Designing a minibinder against an actinomycete N-acetyltransferase domain

The site posed a problem of mixed chemistry: aliphatic and aromatic side chains lay among acids, arginines and backbone groups available for hydrogen bonding. A binder had to cover the nonpolar surface without leaving the polar groups unpartnered. The target was an N-acetyltransferase domain-containing protein from Actinomycetes, and the binder an 85-residue miniprotein. All structures and binding outcomes below were predicted computationally rather than measured.

Target sequence: MTEALRRTWAKDLDAQTLYELLKLRVEVFVVEQAIPYPELDGRDLLAETRHFWLETSDGEVICTLRLMEEHAGGEKAFRIGRLCTKRSARGQGHTTRLLRAALAEVGDYPCRINAQTYLADMYAQHGFVRDGDDFLDDGVPHVPMLRPGSGLAEKP

Starting binder: MSPRDRGGDVTAGMSLRERIDFALRVLEVFARRADPAEARRLRRSIARLRRAAARATTDEERKAIIRAQARLILAYFRRRGVVTI

The two are predicted to dock like this:
């Protein structure tokens, strides 16, 4: 059986689906990583937020990602966050599949992530480059990364 | 880490000693969850880092402990295939 890729605007999520996405995120980011923080940061239901996920034929969510818009100086960019995979489903290419789907929607706009440093080379394969100094986030080294956009500035 | 805000530094308002203690508690959780061989390695590292923290007299020594703790935390995630943003 093949995992189904889903994509929706935050406003179109039903409550059951939202619960399952957030449940997986809390299991990975809070419980497994053992860092207690308010993982629900108020951005999951913003009008421009998109959620991508993979689900099994039984409807189990096994991988999820959040795509958000950012606007700086009138320039639209994207931010990817909350990418995670259920522990039992790792090592099967799921994060790559979701990341590629989100980046297809990003298109020619710039896209930002804050990556754990040991994953920076993996994200470089998707066009991200380091865009700032490493920092500790909850004691874990991270690096800001940028996937550059393609020249929207030439519009009149 | 601020428990209220991912945008804030977890260490906001924490002394270097408090940061060390926080990371030791995280590593202790990992040791309880790990398979026996990894748990033994983690417990040895935790004991070594506790002794180093007890001896530390400078901020530079404490920052070195914090960096060592970060490396252990990342190694734990890497062994489990954690891929997150």
């Amino acid at each position: 059986m093949t995992e189904a890729l889903r994509r929706t605007w935050a406003k179109d999520l039903d409550a059951q689906t939202l619960y399952e996405l957030l449940k997986l995120r809390v299991e990975v980011f809070v419980v497994e990583q053992a860092i207690p923080y308010p993982e629900l940061d108020g951005r999951d239901l913003l009008a421009e937020t998109r959620h991508f996920w993979l689900e099994t034929s039984d409807g189990e969510v096994i991988c999820t990602l959040r795509l958000m818009e950012e606007h700086a100086g009138g320039e639209k960019a994207f931010r990817i966050g909350r990418l995670c995979t259920k522990r039992s489903a790792r090592g099967q290419g799921h994060t790559t599949r979701l990341l590629r789907a989100a980046l297809a929607e990003v298109g020619d706009y710039p896209c930002r992530i804050n990556a754990q440093t040991y994953l920076a080379d993996m994200y470089a394969q998707h066009g991200f480059v380091r865009d700032g100094d490493d920092f500790l986030d909850d004691g874990v080294p991270h690096v800001p990364m940028l996937r550059p956009g393609s020249g929207l500035a030439e519009k009149p | 880490m601020s428990p209220r805000d991912r945008g804030g530094d977890v260490t906001a308002g924490m002394s270097l000693r408090e940061r060390i203690d926080f990371a030791l508690r995280v590593l202790e959780v990992f040791a309880r969850r790990a398979d026996p061989a990894e748990a033994r390695r983690l417990r040895r590292s935790i004991a070594r880092l506790r002794r180093a923290a007890a001896r530390a007299t400078t901020d530079e020594e404490r920052k070195a402990i914090i960096r060592a703790q970060a490396r252990l935390i990342l190694a734990y995630f890497r062994r489990r295939g954690v891929v997150t943003i």

Each variant was made from, and compared with, the best design so far, called the parent.

1. V82A shortened Val82, in the binder's C-terminal loop, whose backbone hydrogen-bonded to target Tyr118. Predicted binding was severely impaired, and no reliable pose emerged. Alanine retains that backbone, so the contact alone did not explain the loss; valine's branching may have helped shape the loop.

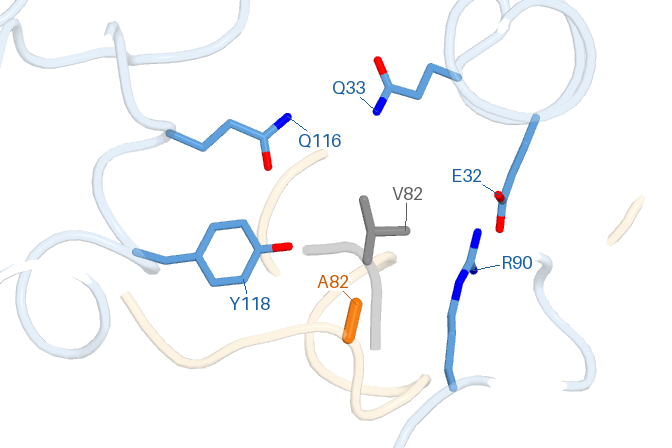
V82A overlaid on the parent's pose near target Gln33, Gln116 and Tyr118, with the old side chain gray, the new one orange and target residues blue. The close-ups each come from a single predicted structure, whose polar contacts are dashed; the text goes by what most predictions agree on, which may be fewer bonds.

2. F22Y+F77L+V83E altered binder Phe22 (helix 1), which lay against target Pro36; Phe77 (helix 3), against target Gln33, Tyr118 and Val140; and Val83 (C-terminal loop), against target Thr95 and Leu119. Relative to the parent, predicted binding was far worse. The complex could not be modelled reliably. Placing a charge beside leucine was a plausible cause, but no mutation was isolated.

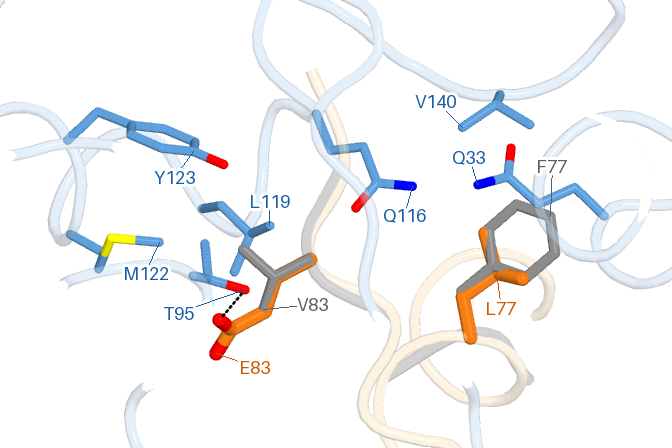
V83E and F77L with target Gln33, Thr95, Leu119 and Val140.

3. F22W+R33K+V83S again changed the binder residues touching target Pro36, Thr95 and Leu119, along with Arg33 (helix 1), which hydrogen-bonded to the backbone of target Val31 and Glu32. Carrying these mutations, the binder was predicted to bind far worse, and its placement was uncertain. Tryptophan's bulk, lysine's shorter reach or serine's polarity could each have contributed.

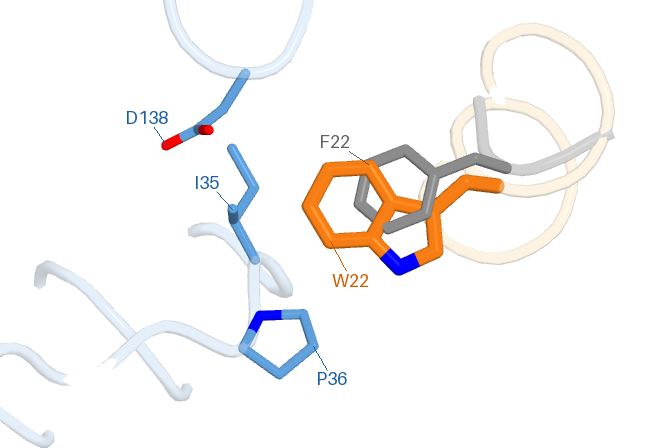
F22W overlaid on the parent's pose near target Ile35, Pro36 and Asp138.

4. M1P+F30Q+I85L replaced binder Met1, which had no stable contact; Phe30 (helix 1), which rested on target Gln33; and the terminal Ile85. This last residue nestled among target Ile80, Gly81, Leu83, Ile113 and Tyr123, pairing its backbone with that of target Arg82 and Leu83. The predicted outcome was a loss, with no dependable pose. The pocket may have preferred isoleucine's shape, although losing the aromatic ring could equally have mattered.

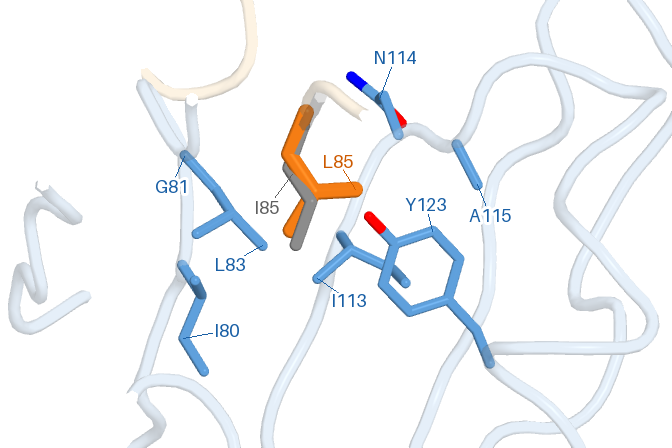
I85L with target Ile80, Gly81, Leu83, Ile113 and Tyr123.

5. S2P changed Ser2, in the binder's N-terminal loop, which had no lasting contact. Introducing it kept predicted affinity about level, and the parent was retained. Proline settled on target Pro144, binder Arg4 engaged target Arg43 and Asp137, and binder Asp5 bonded to target Arg82. Ordering a flexible terminus may have cost as much as these contacts returned.

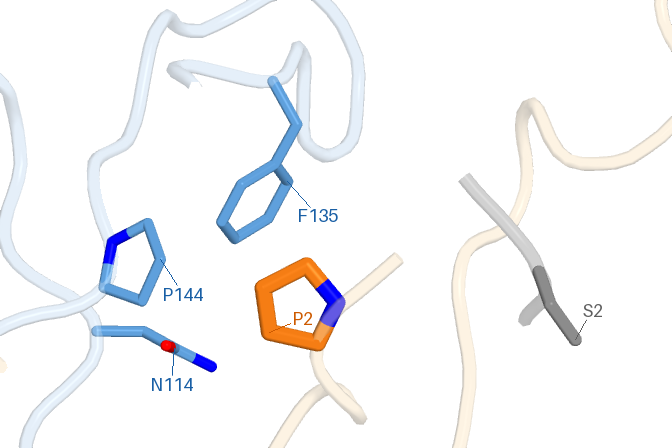
S2P near target Asn114, Phe135 and Pro144, with the parent overlaid on the new pose.

6. F77R replaced the helix 3 phenylalanine that lay against target Gln33, Tyr118 and Val140. Applied to the parent, it strongly favored predicted binding and was carried forward. Arginine still packed against Gln33 and Val140 but added a hydrogen bond to Gln33, while binder Asp5 gained a backbone hydrogen bond to target Arg43. Arginine probably suited this partly polar spot because its aliphatic stem could pack while its guanidinium donated hydrogen bonds.

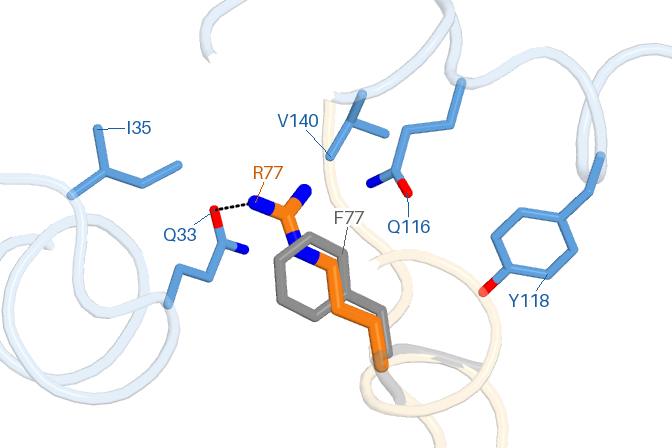
F77R with target Gln33, Gln116, Tyr118 and Val140.

7. D5N+F30V+A70S changed binder Asp5, which touched target Arg43 and Arg79; Phe30, on target Gln33; and Ala70 (helix 3), on target Pro141. Predicted binding was impaired. Asn5 disengaged and Val30 only grazed target Ala34. Ser70 kept the Pro141 contact and bonded to the backbone of target Gly139, and binder Arg80 formed a salt bridge with target Glu32. These additions apparently failed to offset the lost charge and ring, though no single cause was isolated.

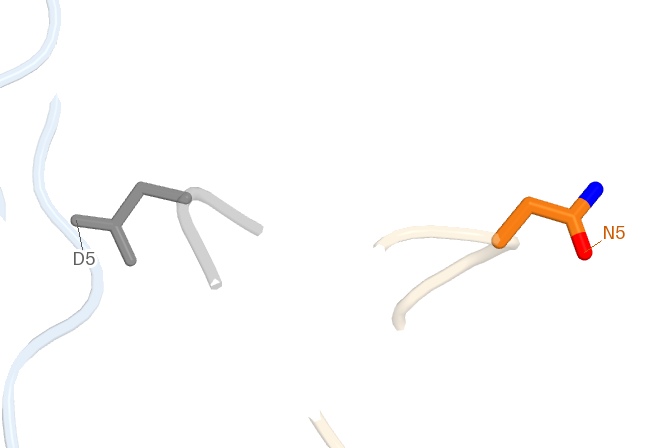
D5N with the parent overlaid on the new pose and no target residue close enough to draw.

8. R6K+G8P+T11L altered the binder's N-terminal loop, where Arg6 brushed target Asp41 and Arg43, Gly8 had no stable partner, and Thr11 grazed target Asp138. Against the parent, predicted binding was worse. Yet Lys6 formed salt bridges with target Asp137 and Asp138 and leaned on target Tyr37, while Leu11 packed against Asp138 and Pro8 remained free. The contacts did not explain the loss, although leucine is generally a poor neighbor for a carboxylate.

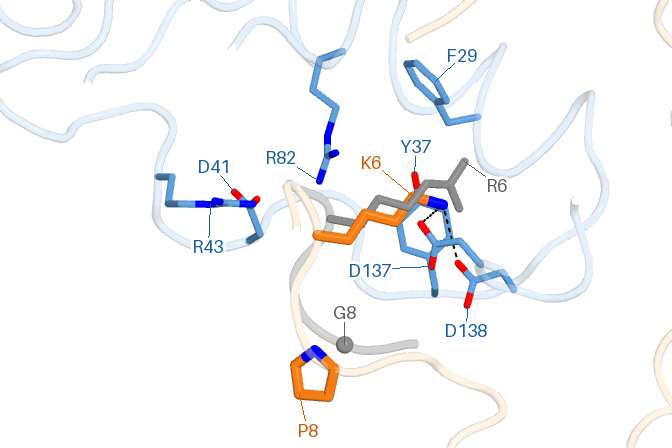
R6K and G8P with target Tyr37, Asp41, Arg43, Asp137 and Asp138.

9. R6K+A70G+R71E combined the same change at binder Arg6 with two in helix 3, where Ala70 touched target Pro141 and Arg71 had no lasting partner. This variant was predicted to bind better and became the parent. Lys6 made no stable contact, Gly70 skimmed target Gly139 and Pro141, and Glu71 skimmed Pro141. Binder Leu74 now reached target Gln116, and binder Thr11 packed against target Asp138. Removing a methyl group may have let the helix settle closer, but the credit could not be divided.

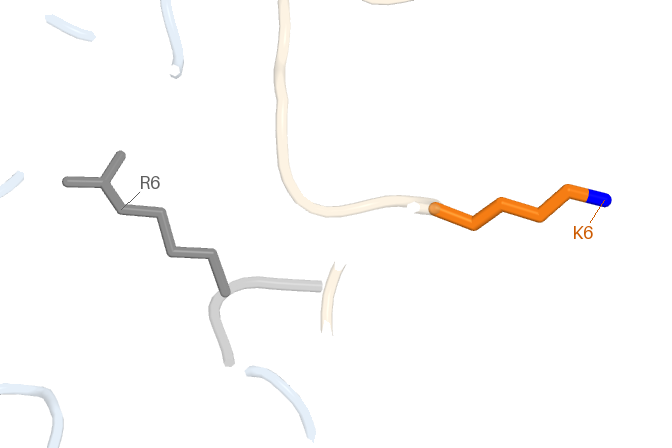
R6K with the parent overlaid on the new pose and no target residue within drawing range.

10. T11H enlarged binder Thr11, which rested on target Asp138. The predicted outcome was a loss. Histidine preserved that contact and bonded to the backbone of target Gly139, but binder Asp9 lost its hydrogen bond to the Asp138 backbone. The ring may have displaced the binder's loop.

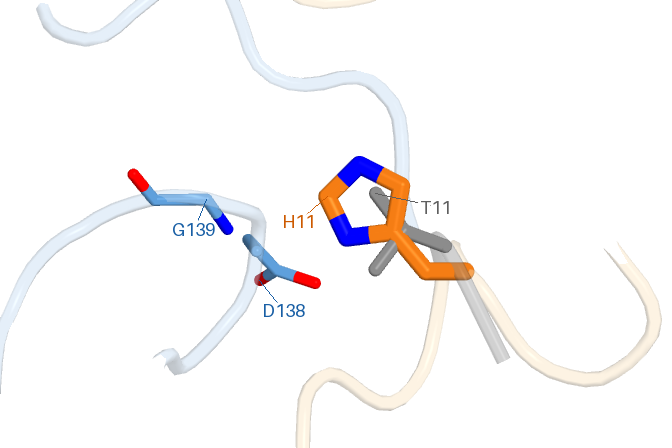
T11H with target Asp138 and Gly139.

11. R80Y replaced binder Arg80, late in helix 3, which lay against the like-charged target Arg87 and made a backbone hydrogen bond to target Arg90. The mutation sharply lowered predicted affinity and left no credible pose. Removing an apparent repulsion thus did not help; arginine's flexibility, or its charge near target Glu32, may have mattered more.

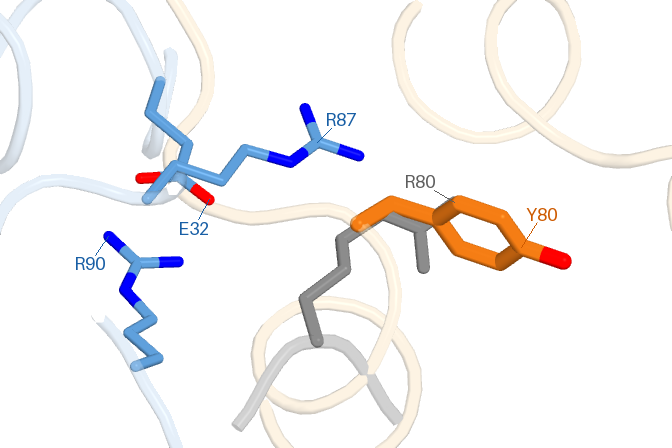
R80Y overlaid on the parent's pose near target Glu32, Arg87 and Arg90.

12. D9P removed binder Asp9, which sat close to the like charges of target Asp137 and Asp138, touching the former and bonding to the latter's backbone. The change was predicted to be binding-neutral and was not kept. Proline lay against target Tyr37 and Pro38, and binder Thr11 gained hydrogen bonds to Asp138. Relief of repulsion may have been offset by a stiffer backbone.

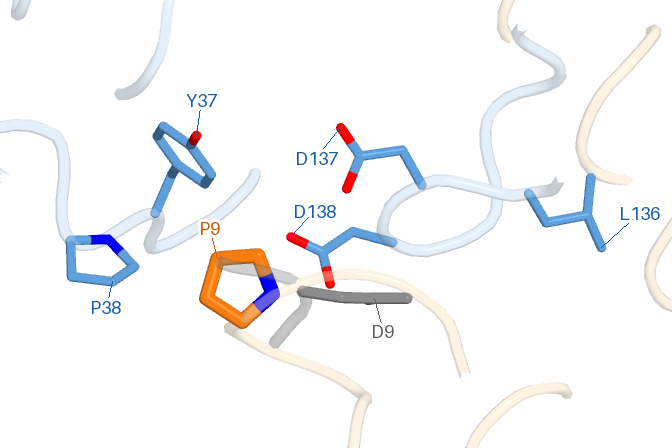
D9P with target Tyr37, Pro38, Asp137 and Asp138.

13. G70S added a side chain to binder Gly70, which lightly touched target Gly139 and Pro141. Predicted binding was impaired. Serine bonded to the Gly139 backbone and packed against Pro141, but binder Leu74 lost target Gln116. This single mutation supported the inference that even a small side chain held helix 3 away from the target.

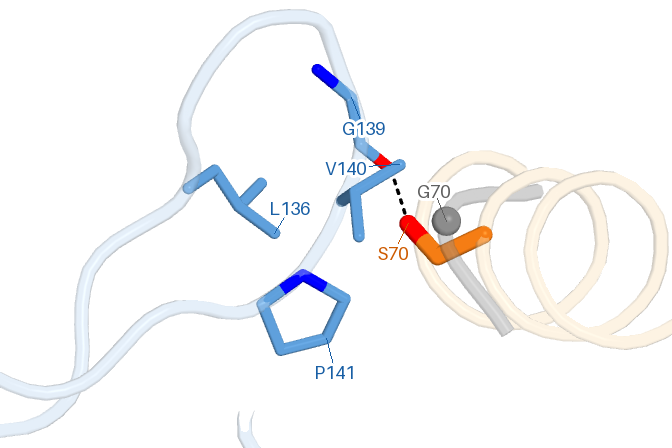
G70S with target Gly139, Val140 and Pro141.

14. G70E+I73K+V82G changed the same glycine, together with binder Ile73 (helix 3), which touched target Val140, and Val82, whose backbone bonded to target Tyr118. Compared with the parent, predicted binding was far worse, and the pose was unresolved. Trimming Val82 had been costly alone, but the new charges facing Val140 and Pro141 may also have contributed.

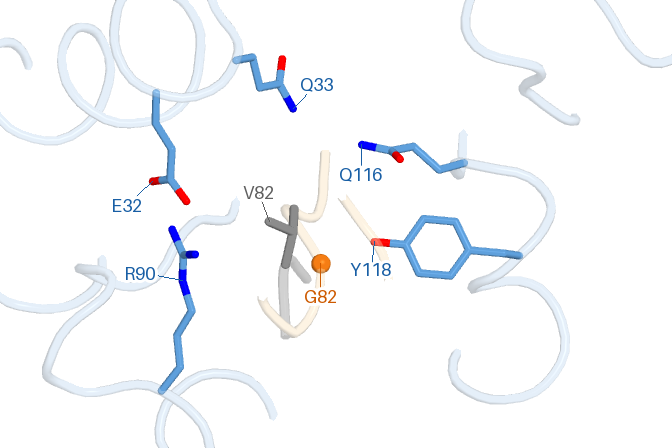
V82G with target Gln33, Arg90, Gln116 and Tyr118.

15. D9S again replaced the binder aspartate beside target Asp137 and Asp138. Carrying it, the binder was predicted to bind better, and the variant became the parent. Ser9 only brushed Asp138; binder Thr11 gained hydrogen bonds to that residue, while binder Val10 left it. Proline had also removed the charge and allowed these bonds, so serine's advantage perhaps lay in doing so without constraining the loop.

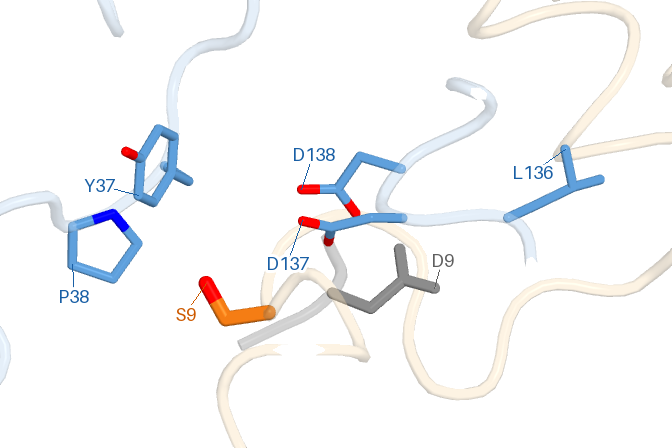
D9S with target Tyr37, Pro38, Asp137 and Asp138.

16. M1P+G8P+R62Y changed binder Met1, Gly8 and Arg62 (helix 3), none of which had a stable target contact. The predicted outcome was a wash, and the parent stood. Pro8 met target Pro38 and binder Lys6 formed a salt bridge with target Asp137, while Pro1 and Tyr62 stayed unengaged. Such peripheral contacts seemed to add little.

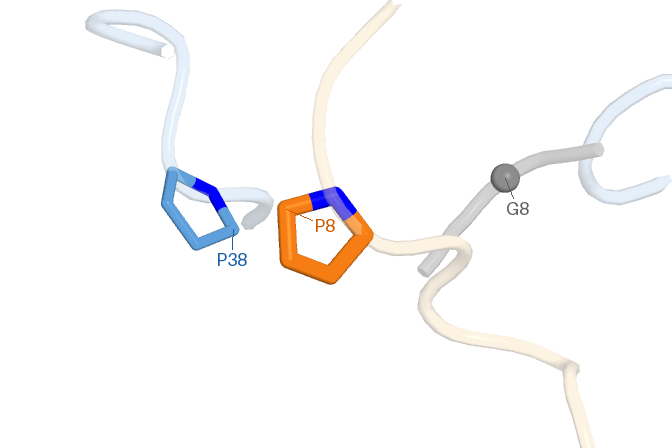
G8P near target Pro38, with the parent overlaid on the new pose.

17. R33Y replaced the binder arginine that hydrogen-bonded to the backbone of target Val31 and Glu32. Introducing tyrosine greatly lowered predicted affinity. It found no stable partner, and new contacts elsewhere, including a salt bridge from binder Arg80 to target Glu32, did not compensate. Arginine had probably capped the exposed carbonyls at the end of a target helix, which tyrosine could not do.

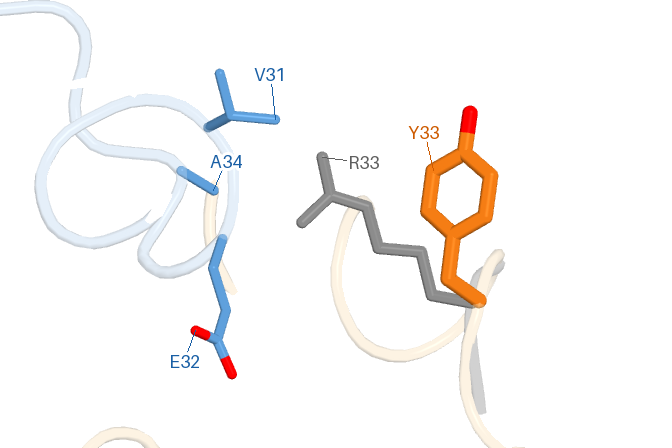
R33Y with target Val31, Glu32 and Ala34.

The best design carried R6K+D9S+A70G+R71E+F77R. It was predicted to bind far better than the starting binder, with a confidently modelled interface.

Final binder: MSPRDKGGSVTAGMSLRERIDFALRVLEVFARRADPAEARRLRRSIARLRRAAARATTDEERKAIIRAQGELILAYRRRRGVVTI

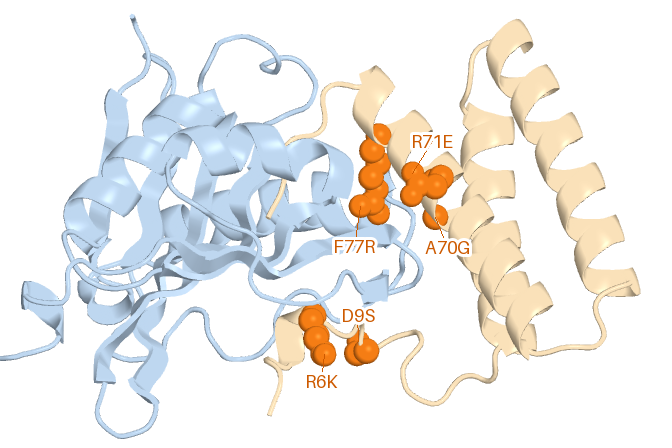
The final complex, with the target pale blue, the binder pale orange and side chains differing from the start as orange spheres.

The predictions favored a binder anchored by its C-terminal loop, with Ile85 in the target's nonpolar pocket and paired with its strand, Thr84 on target Phe29 and Cys84, Val83 on target Leu119, and valine at position 82. Of these, only Val82 was tested alone. In helix 3, they favored arginine at 77, which bonded to target Gln33 and Gln116 in the final model, and arginine at 80. Nonpolar Ile73 and Leu74 covered target Val140, and glycine was preferred to serine at 70. In helix 1, they favored Arg33 against the target backbone, with Phe22 and Phe30 retained, though never tested singly. Beside target Asp137 and Asp138, small neutral hydroxyl residues suited binder positions 9 and 11.

The predictions disfavored tyrosine in place of Arg33 or Arg80, a smaller residue at 82, bulk at 11 and an acid at 9. Extra contacts at the flexible N-terminus were not, in themselves, a sign of stronger predicted binding.